Designing an antibody Fv against a recombinase catalytic domain

A methionine on a helix, its flexible, oily side chain set among leucines and charged residues, was the most distinctive feature of this site. The target was a resolvase/invertase-type recombinase catalytic domain-containing protein from Bacillales.

Target sequence: MKTEIRKVAIYARVSTEEQAKEGFSIAAQLQTLRQYAQIYNWEVFDEYVDEGISGKSVKGRPEMKRLIKDVENERFDAVLVWKISRLSRNMLETLMMLDKFEKYNVKFISYSENF

Starting Fv: VH: EVQLVESGGGLIQPGGSLRLSCAASGLKLNTKELSWVRQAPGKGLEWVSVILLPVINGYADSVKGRFTISRDNSKNTLYLQMNSLRAEDTAVYYCARLGLWKNSWGQGTLVTVSS VL: DIQMTQSPSSLSASVGDRVTITCQASQDPLVGANWYQQKPGKAPKLLIYDTNKLHTGVPSRFSGSGSGTDFTFTISSLQPEDIATYYCQQNKGDRITFGQGTRLEIK

A model of the two together, with the target as the first chain:
Amino acid sequence: MKTEIRKVAIYARVSTEEQAKEGFSIAAQLQTLRQYAQIYNWEVFDEYVDEGISGKSVKGRPEMKRLIKDVENERFDAVLVWKISRLSRNMLETLMMLDKFEKYNVKFISYSENF
Amino acid sequence: EVQLVESGGGLIQPGGSLRLSCAASGLKLNTKELSWVRQAPGKGLEWVSVILLPVINGYADSVKGRFTISRDNSKNTLYLQMNSLRAEDTAVYYCARLGLWKNSWGQGTLVTVSS
Amino acid sequence: DIQMTQSPSSLSASVGDRVTITCQASQDPLVGANWYQQKPGKAPKLLIYDTNKLHTGVPSRFSGSGSGTDFTFTISSLQPEDIATYYCQQNKGDRITFGQGTRLEIK
């Protein structure tokens, strides 16, 4: 199915360790992604933020669970993240999530990998 | 139509080495997750290894350090190098694509490890 | 590692019966369970993916349900060709895990 992107979901995540040590912040991720969406005139449907949470555990990612439910309800056309590892640090989990997005005709966009 | 054809099975003594091959058609291997799954005679399915991208792979604890998964994209072929073989490695080995809904299996190749 | 506990290990039923197989994951996964059918001498075949979605070409008598760690596979009216072993499967981290299987026989 061909779908022009009009609505996007923004997902951001940082572990407690990343936030404290590297100066990287959820605010910086969100600002970058909002600006990116604005350049393409995409509406931001919602922002989904998991702070202080490891990418290893699905139980510890309540906003990712909410995002997945909204994908299944086809609430938006794409998921936008700063980097693919924000989606998950785990390769197999990432693949399963990308397969689910594809099933529901939701595109995946990574800002820093430019795809 | 995706087809996966395994080869390279046979009889080998404990401590020996064997390389399995999986030739793919209808699918380019360089963009897909691929797994080896084995089944001992009369037993259930056991995942062995997975590869995604040339440098990312996972292994079951029972084979880690002894088996190496790889692929040659120019030949569209997946490999499993099995070293230090043990009697408990005796099984039919399947090459499989185990995506969420993108699922394909070969017909298997038998490996027997016996004195 | 995620463990999948599947029950029963074997099951005997008559043609037309409703058959139910259960699978319990040790951890709540991000993506739901898959269900496979394997006939003797053949490779496994995907029937149900992501807990309750029917794979292409699979008869509607097969269904799945579940939430959290508890998953159920159902054959609404058993047919002779459904004699097989059934497996649940899930992913956690970089590992793929199958249940131990349920062998289904016709009385």

Nothing was measured; all structures and outcomes came from a predictive model. Binder residues are marked HC (heavy chain) or LC (light chain), and unmarked residues, such as that methionine, Met96, belong to the target. Numbering runs sequentially along each chain rather than following an antibody scheme. The starting Fv served as the first lead.

1. With LC Lys92→Ser, the binder was predicted to hold the target more tightly. The lysine, in CDR-L3, had only grazed Lys56 and Ser57, and the serine made similarly faint contact with Glu93. Removing a positive charge near Lys56 may have eased repulsion. This mutant became the current lead.

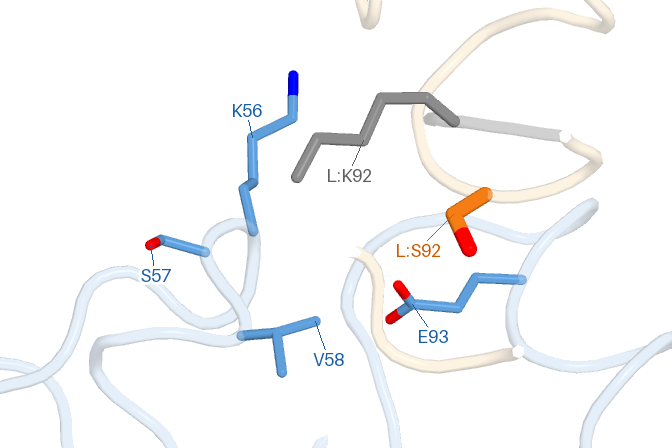
LC Lys92→Ser, with the old side chain in gray, the new one in orange, and target residues Lys56, Ser57, Val58 and Glu93 in blue. The close-ups each come from a single predicted structure, whose polar contacts are dashed; some don't hold up in repeat predictions, and the text doesn't count them.

2. When HC Trp101→Glu/Lys102→Glu was applied, predicted binding fell sharply. In CDR-H3, the tryptophan had rested against Lys103, while the lysine formed salt bridges with Asp99 and Glu102. The mutant could not be placed reliably on the target. Bringing two carboxylates toward an acidic patch was plausibly unfavorable, but neither mutation could be blamed individually. The lead was kept.

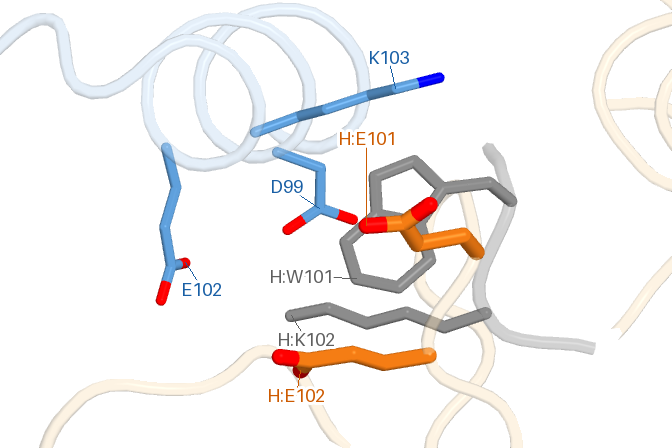
HC Trp101→Glu/Lys102→Glu, with target Asp99, Glu102 and Lys103.

3. Next to the current lead, the HC Gly58→Phe mutant bound about equally well in the model. Neither residue at this CDR-H2 position made a lasting contact with the target. Elsewhere, LC Leu30 exchanged Glu93 for Lys65, and LC Asn91 picked up Leu92. These shifts brought no net benefit, and the mutation was not adopted.

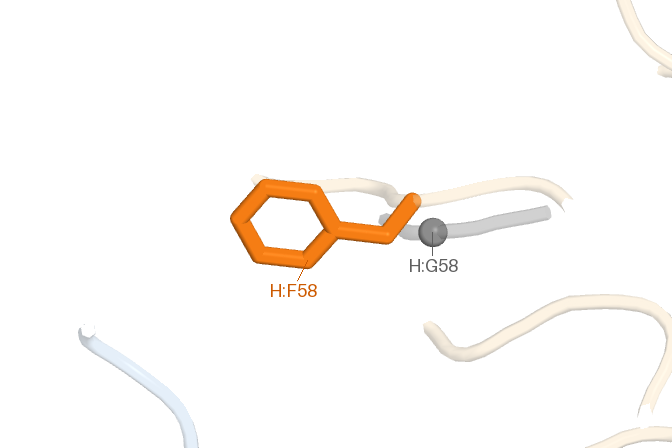
HC Gly58→Phe, with no target residue near enough to draw.

4. The HC Leu98→Val mutant was predicted to be a far worse binder than the current lead. The CDR-H3 leucine had merely brushed Met96, yet with valine the model found no dependable binding arrangement. So faint a contact did not explain so large a loss. The leucine stayed.

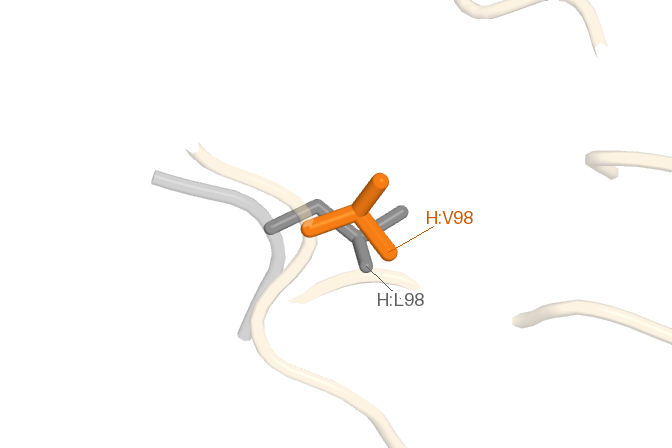
HC Leu98→Val, laid onto the earlier design's pose, with no target residue close enough to show.

5. Per the model, LC Val31→Phe/Asn91→Phe raised affinity for the target. In CDR-L1, the valine had reached only Met96, whereas the phenylalanine lay against Glu93, Met96, Met97 and Lys100. In CDR-L3, LC Phe91 preserved the asparagine's contact with Met96. HC Glu33 also gained contact with Met96, although HC Leu100 lost its backbone hydrogen bond to Asp99. Aromatic rings pair well with methionine's polarizable sulfur, so enclosing Met96 more fully may have helped, but the credit belonged to the pair. Both mutations were carried forward.

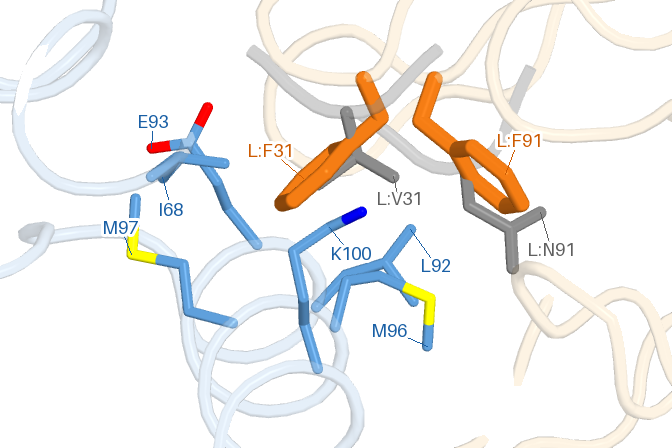
LC Val31→Phe/Asn91→Phe, with target Ile68, Leu92, Glu93, Met96, Met97 and Lys100.

6. The binder with HC Leu100→Trp was expected to bind less avidly than the current lead. The tryptophan retained this CDR-H3 position's contacts with Met96 and Lys100 and added a hydrogen bond to the Met96 backbone. However, the salt bridge from HC Lys102 to Asp99 disappeared. The bulky indole may have nudged the loop, so that one new bond came at a greater cost nearby. The mutation was dropped.

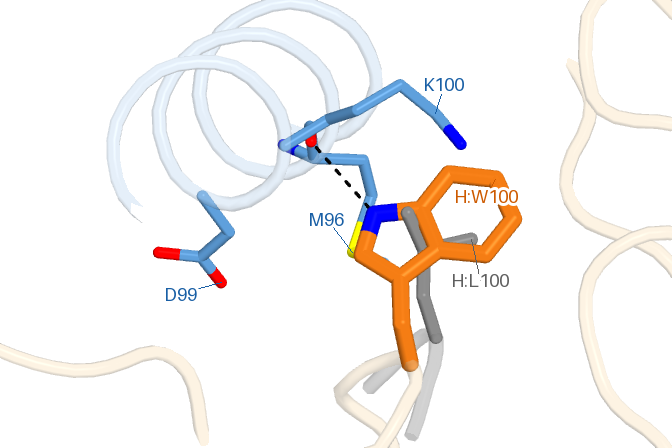
HC Leu100→Trp, with target Met96, Asp99 and Lys100.

7. With HC Gly58→Phe, now made on the lead carrying the two new LC phenylalanines, the binder appeared in the model to bind more tightly. Again neither glycine nor phenylalanine touched the target consistently, so the contacts offered no explanation. The same mutation had been neutral in mutant 3, suggesting that its effect depended on the surrounding sequence. This mutant became the current lead.

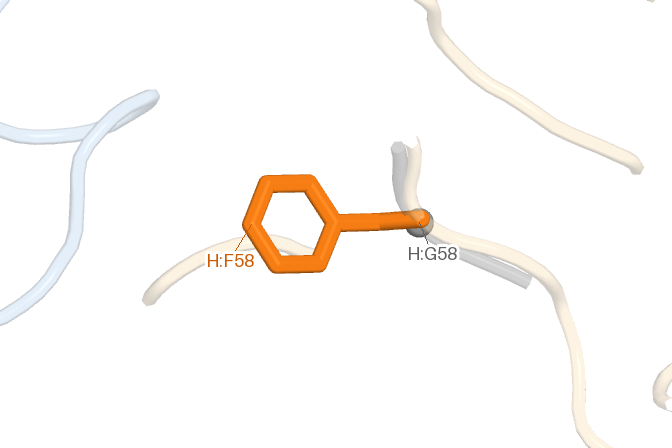
HC Gly58→Phe, with no target residue within drawing distance.

8. When LC Leu30→Val was applied, computed binding stayed about flat. The CDR-L1 leucine had spanned two helices, touching Met64, Lys65, Ile68, Glu93 and Met97, while the shorter valine settled against Val58. Meanwhile, HC Glu33 replaced HC Leu52 against Leu95, and HC Phe58 reached Met91. Those adjustments may have offset the lost packing. The lead was unchanged.

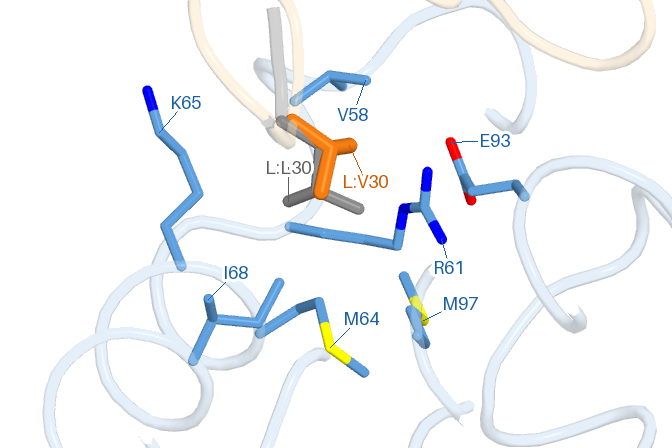
LC Leu30→Val, with target Val58, Arg61, Met64, Lys65, Ile68, Glu93 and Met97.

9. Next to the current lead, the HC Leu52→Phe/Trp101→Glu mutant was predicted to bind far worse. The CDR-H2 leucine had nestled among Met91, Leu92 and Leu95, but phenylalanine kept only Leu95. In CDR-H3, glutamate formed a salt bridge to Lys103 in place of the tryptophan's broad contact with Asp99, Lys100 and Lys103. HC Phe58 gained Leu92, but LC Phe31 lost Glu93, and LC Asp94 lost both its contact with Asn90 and its hydrogen bond to the Met91 backbone. The new charge pair apparently could not repay such widespread losses. Neither mutation was kept.

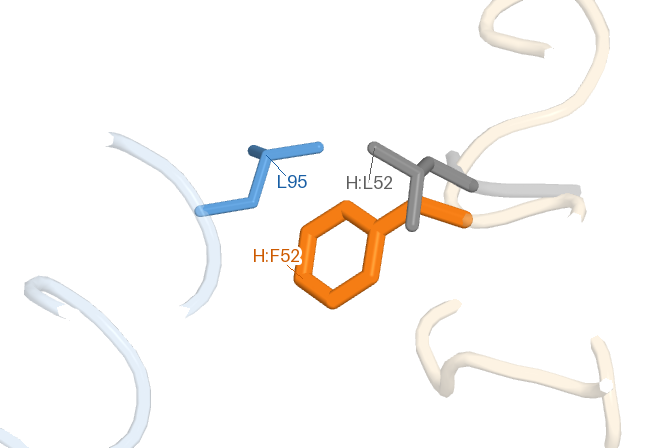
HC Leu52→Phe beside target Leu95, with the old binder laid onto the new pose.

10. The HC Trp101→Glu/LC Leu30→Val mutant was modelled as a worse binder than the current lead. Glutamate again traded the tryptophan's packing for a salt bridge with Lys103, the valine retained only Glu93, and HC Phe58 gained Met91. Because the valine alone had been neutral, suspicion fell on the loss of tryptophan, whose flat ring can cover the hydrocarbon stems of lysines. That mutation was not tested alone, however, so a combined effect remained possible. The lead stood.

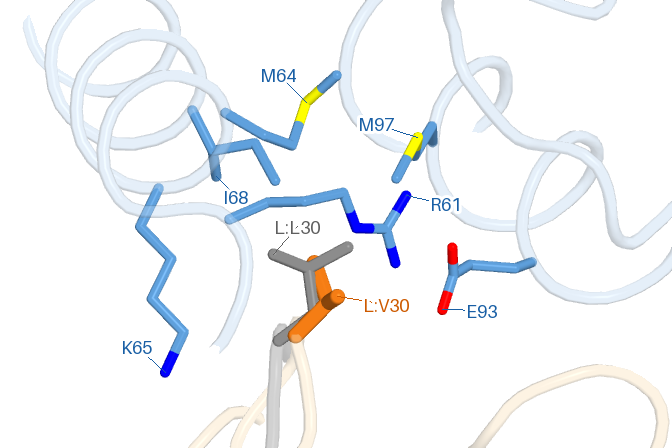
LC Leu30→Val, with target Arg61, Met64, Lys65, Ile68, Glu93 and Met97.

11. The binder with LC Arg95→Trp was expected to bind about as avidly as the current lead. Both side chains at this CDR-L3 position only skimmed Leu92. A large hydrophobic group generally helps when it becomes buried, and this one seemed to find little target surface to cover. Arginine was retained.

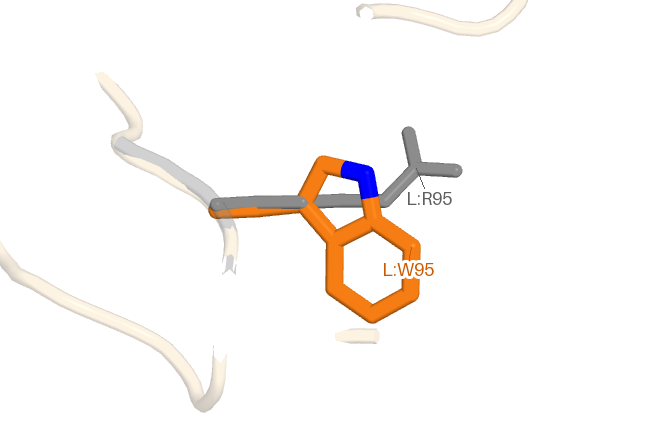
LC Arg95→Trp, with no target residue near enough to appear.

12. With HC Leu98→Val, retried on the current lead, the modelled binder held the target about as tightly. The leucine's faint contact with Met96 vanished, and valine made no stable replacement. The contrast with mutant 4 suggested that the phenylalanines acquired since then had made the complex more tolerant, though the contacts did not show how. The mutation was not carried forward.

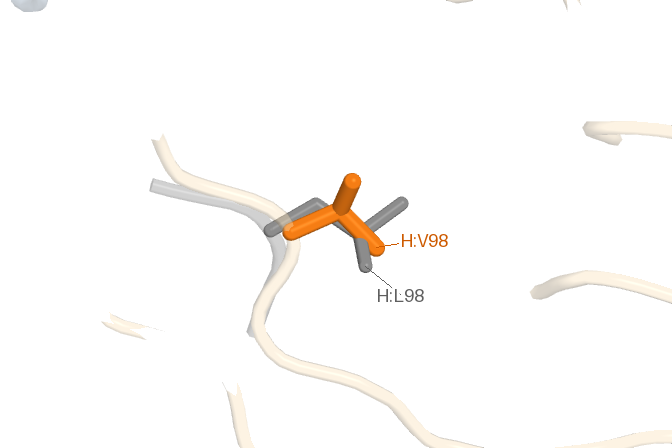
HC Leu98→Val, with no target residue close enough to draw.

13. When HC Ile56→Ser was applied, predicted binding remained about level. The CDR-H2 isoleucine had leaned on Met91, which the small, polar serine scarcely reached. HC Glu33 also took over from HC Leu52 against Leu95. The isoleucine's hydrophobic contact thus seemed dispensable on its own, but the lead stayed as it was.

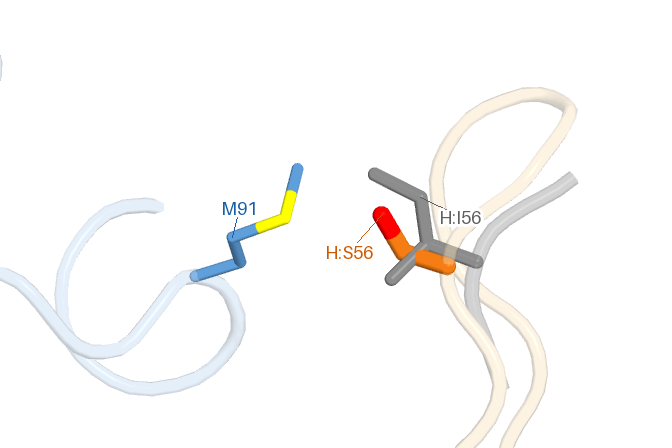
HC Ile56→Ser, with target Met91.

14. Next to the current lead, the LC Asp28→Glu mutant was computed to bind about equally well. Both acids at this CDR-L1 position lay against Lys65 and formed a salt bridge with it, and the longer glutamate also reached Val58. HC Phe58 gained Met91, while LC Leu30 lost Lys65 and LC Lys53 lost its salt bridge to Glu72. With the charge conserved, gains and losses appeared to balance. Aspartate was kept.

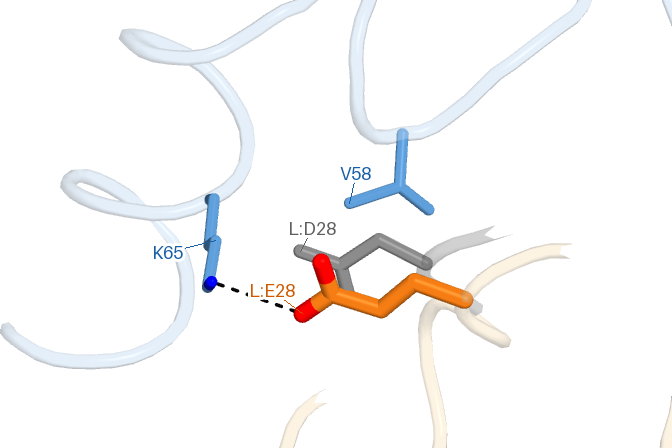
LC Asp28→Glu, with target Val58 and Lys65.

15. The HC Leu52→Phe/Ile56→Ser mutant was predicted to be a worse binder than the current lead. Phenylalanine touched Met91, Leu92 and Leu95, just as leucine had, while serine lost the isoleucine's hold on Met91. Since serine alone had been tolerated, the rigid ring may have fitted this patch less well, either in itself or together with the smaller neighbor. Both mutations were discarded.

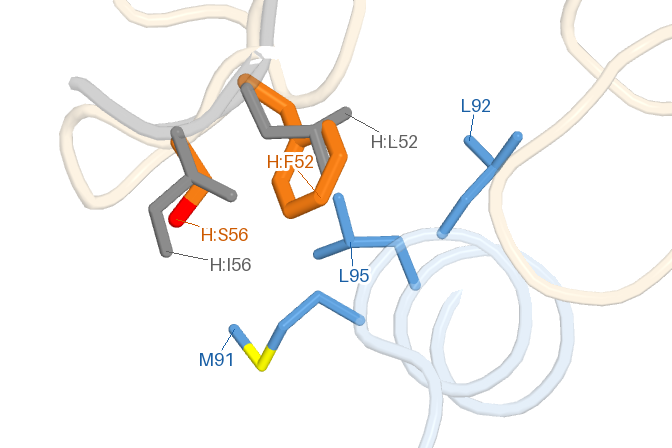
HC Leu52→Phe/Ile56→Ser, with target Met91, Leu92 and Leu95.

The best design overall was mutant 7, which carried LC Lys92→Ser/Val31→Phe/Asn91→Phe and HC Gly58→Phe. It was predicted to bind far better than the starting Fv, with moderate confidence in the modelled interface.

Final Fv: VH: EVQLVESGGGLIQPGGSLRLSCAASGLKLNTKELSWVRQAPGKGLEWVSVILLPVINFYADSVKGRFTISRDNSKNTLYLQMNSLRAEDTAVYYCARLGLWKNSWGQGTLVTVSS VL: DIQMTQSPSSLSASVGDRVTITCQASQDPLFGANWYQQKPGKAPKLLIYDTNKLHTGVPSRFSGSGSGTDFTFTISSLQPEDIATYYCQQFSGDRITFGQGTRLEIK

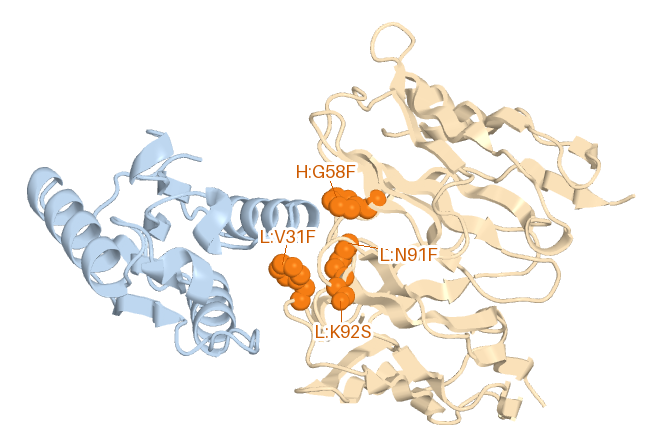
The whole final complex, with the target in pale blue, the binder in pale orange, and side chains that differ from the start as orange spheres.

The predictions favored a hydrophobic enclosure for Met96, supplied by LC Phe31, LC Phe91 and HC Leu100. Beside it, aliphatic side chains at HC 52, HC 56 and LC 96 covered the patch formed by Met91, Leu92 and Leu95, while the broad ring of HC Trp101 lay across Asp99, Lys100 and Lys103. Serine at LC 92 and, in the later background, phenylalanine at HC 58 were also favored despite little direct contact.

Around that core, the preferred design matched charges: LC Asp28 with Lys65, LC Asp50 with Lys100, LC Lys53 with Glu72, and HC Lys102 with Asp99. LC Asp94 added hydrogen bonds to the backbone of Met91 and Leu92, although none of these polar links had its contribution isolated. Taken singly, a longer acid at LC 28, smaller residues at LC 30 or HC 56, and tryptophan at LC 95 were tolerated.

The predictions argued against tryptophan at HC 100, and against the combinations that put glutamate at HC 101 or HC 102, or phenylalanine at HC 52. They also left leucine as the safer choice at HC 98, where valine was harmless in one background and very costly in another.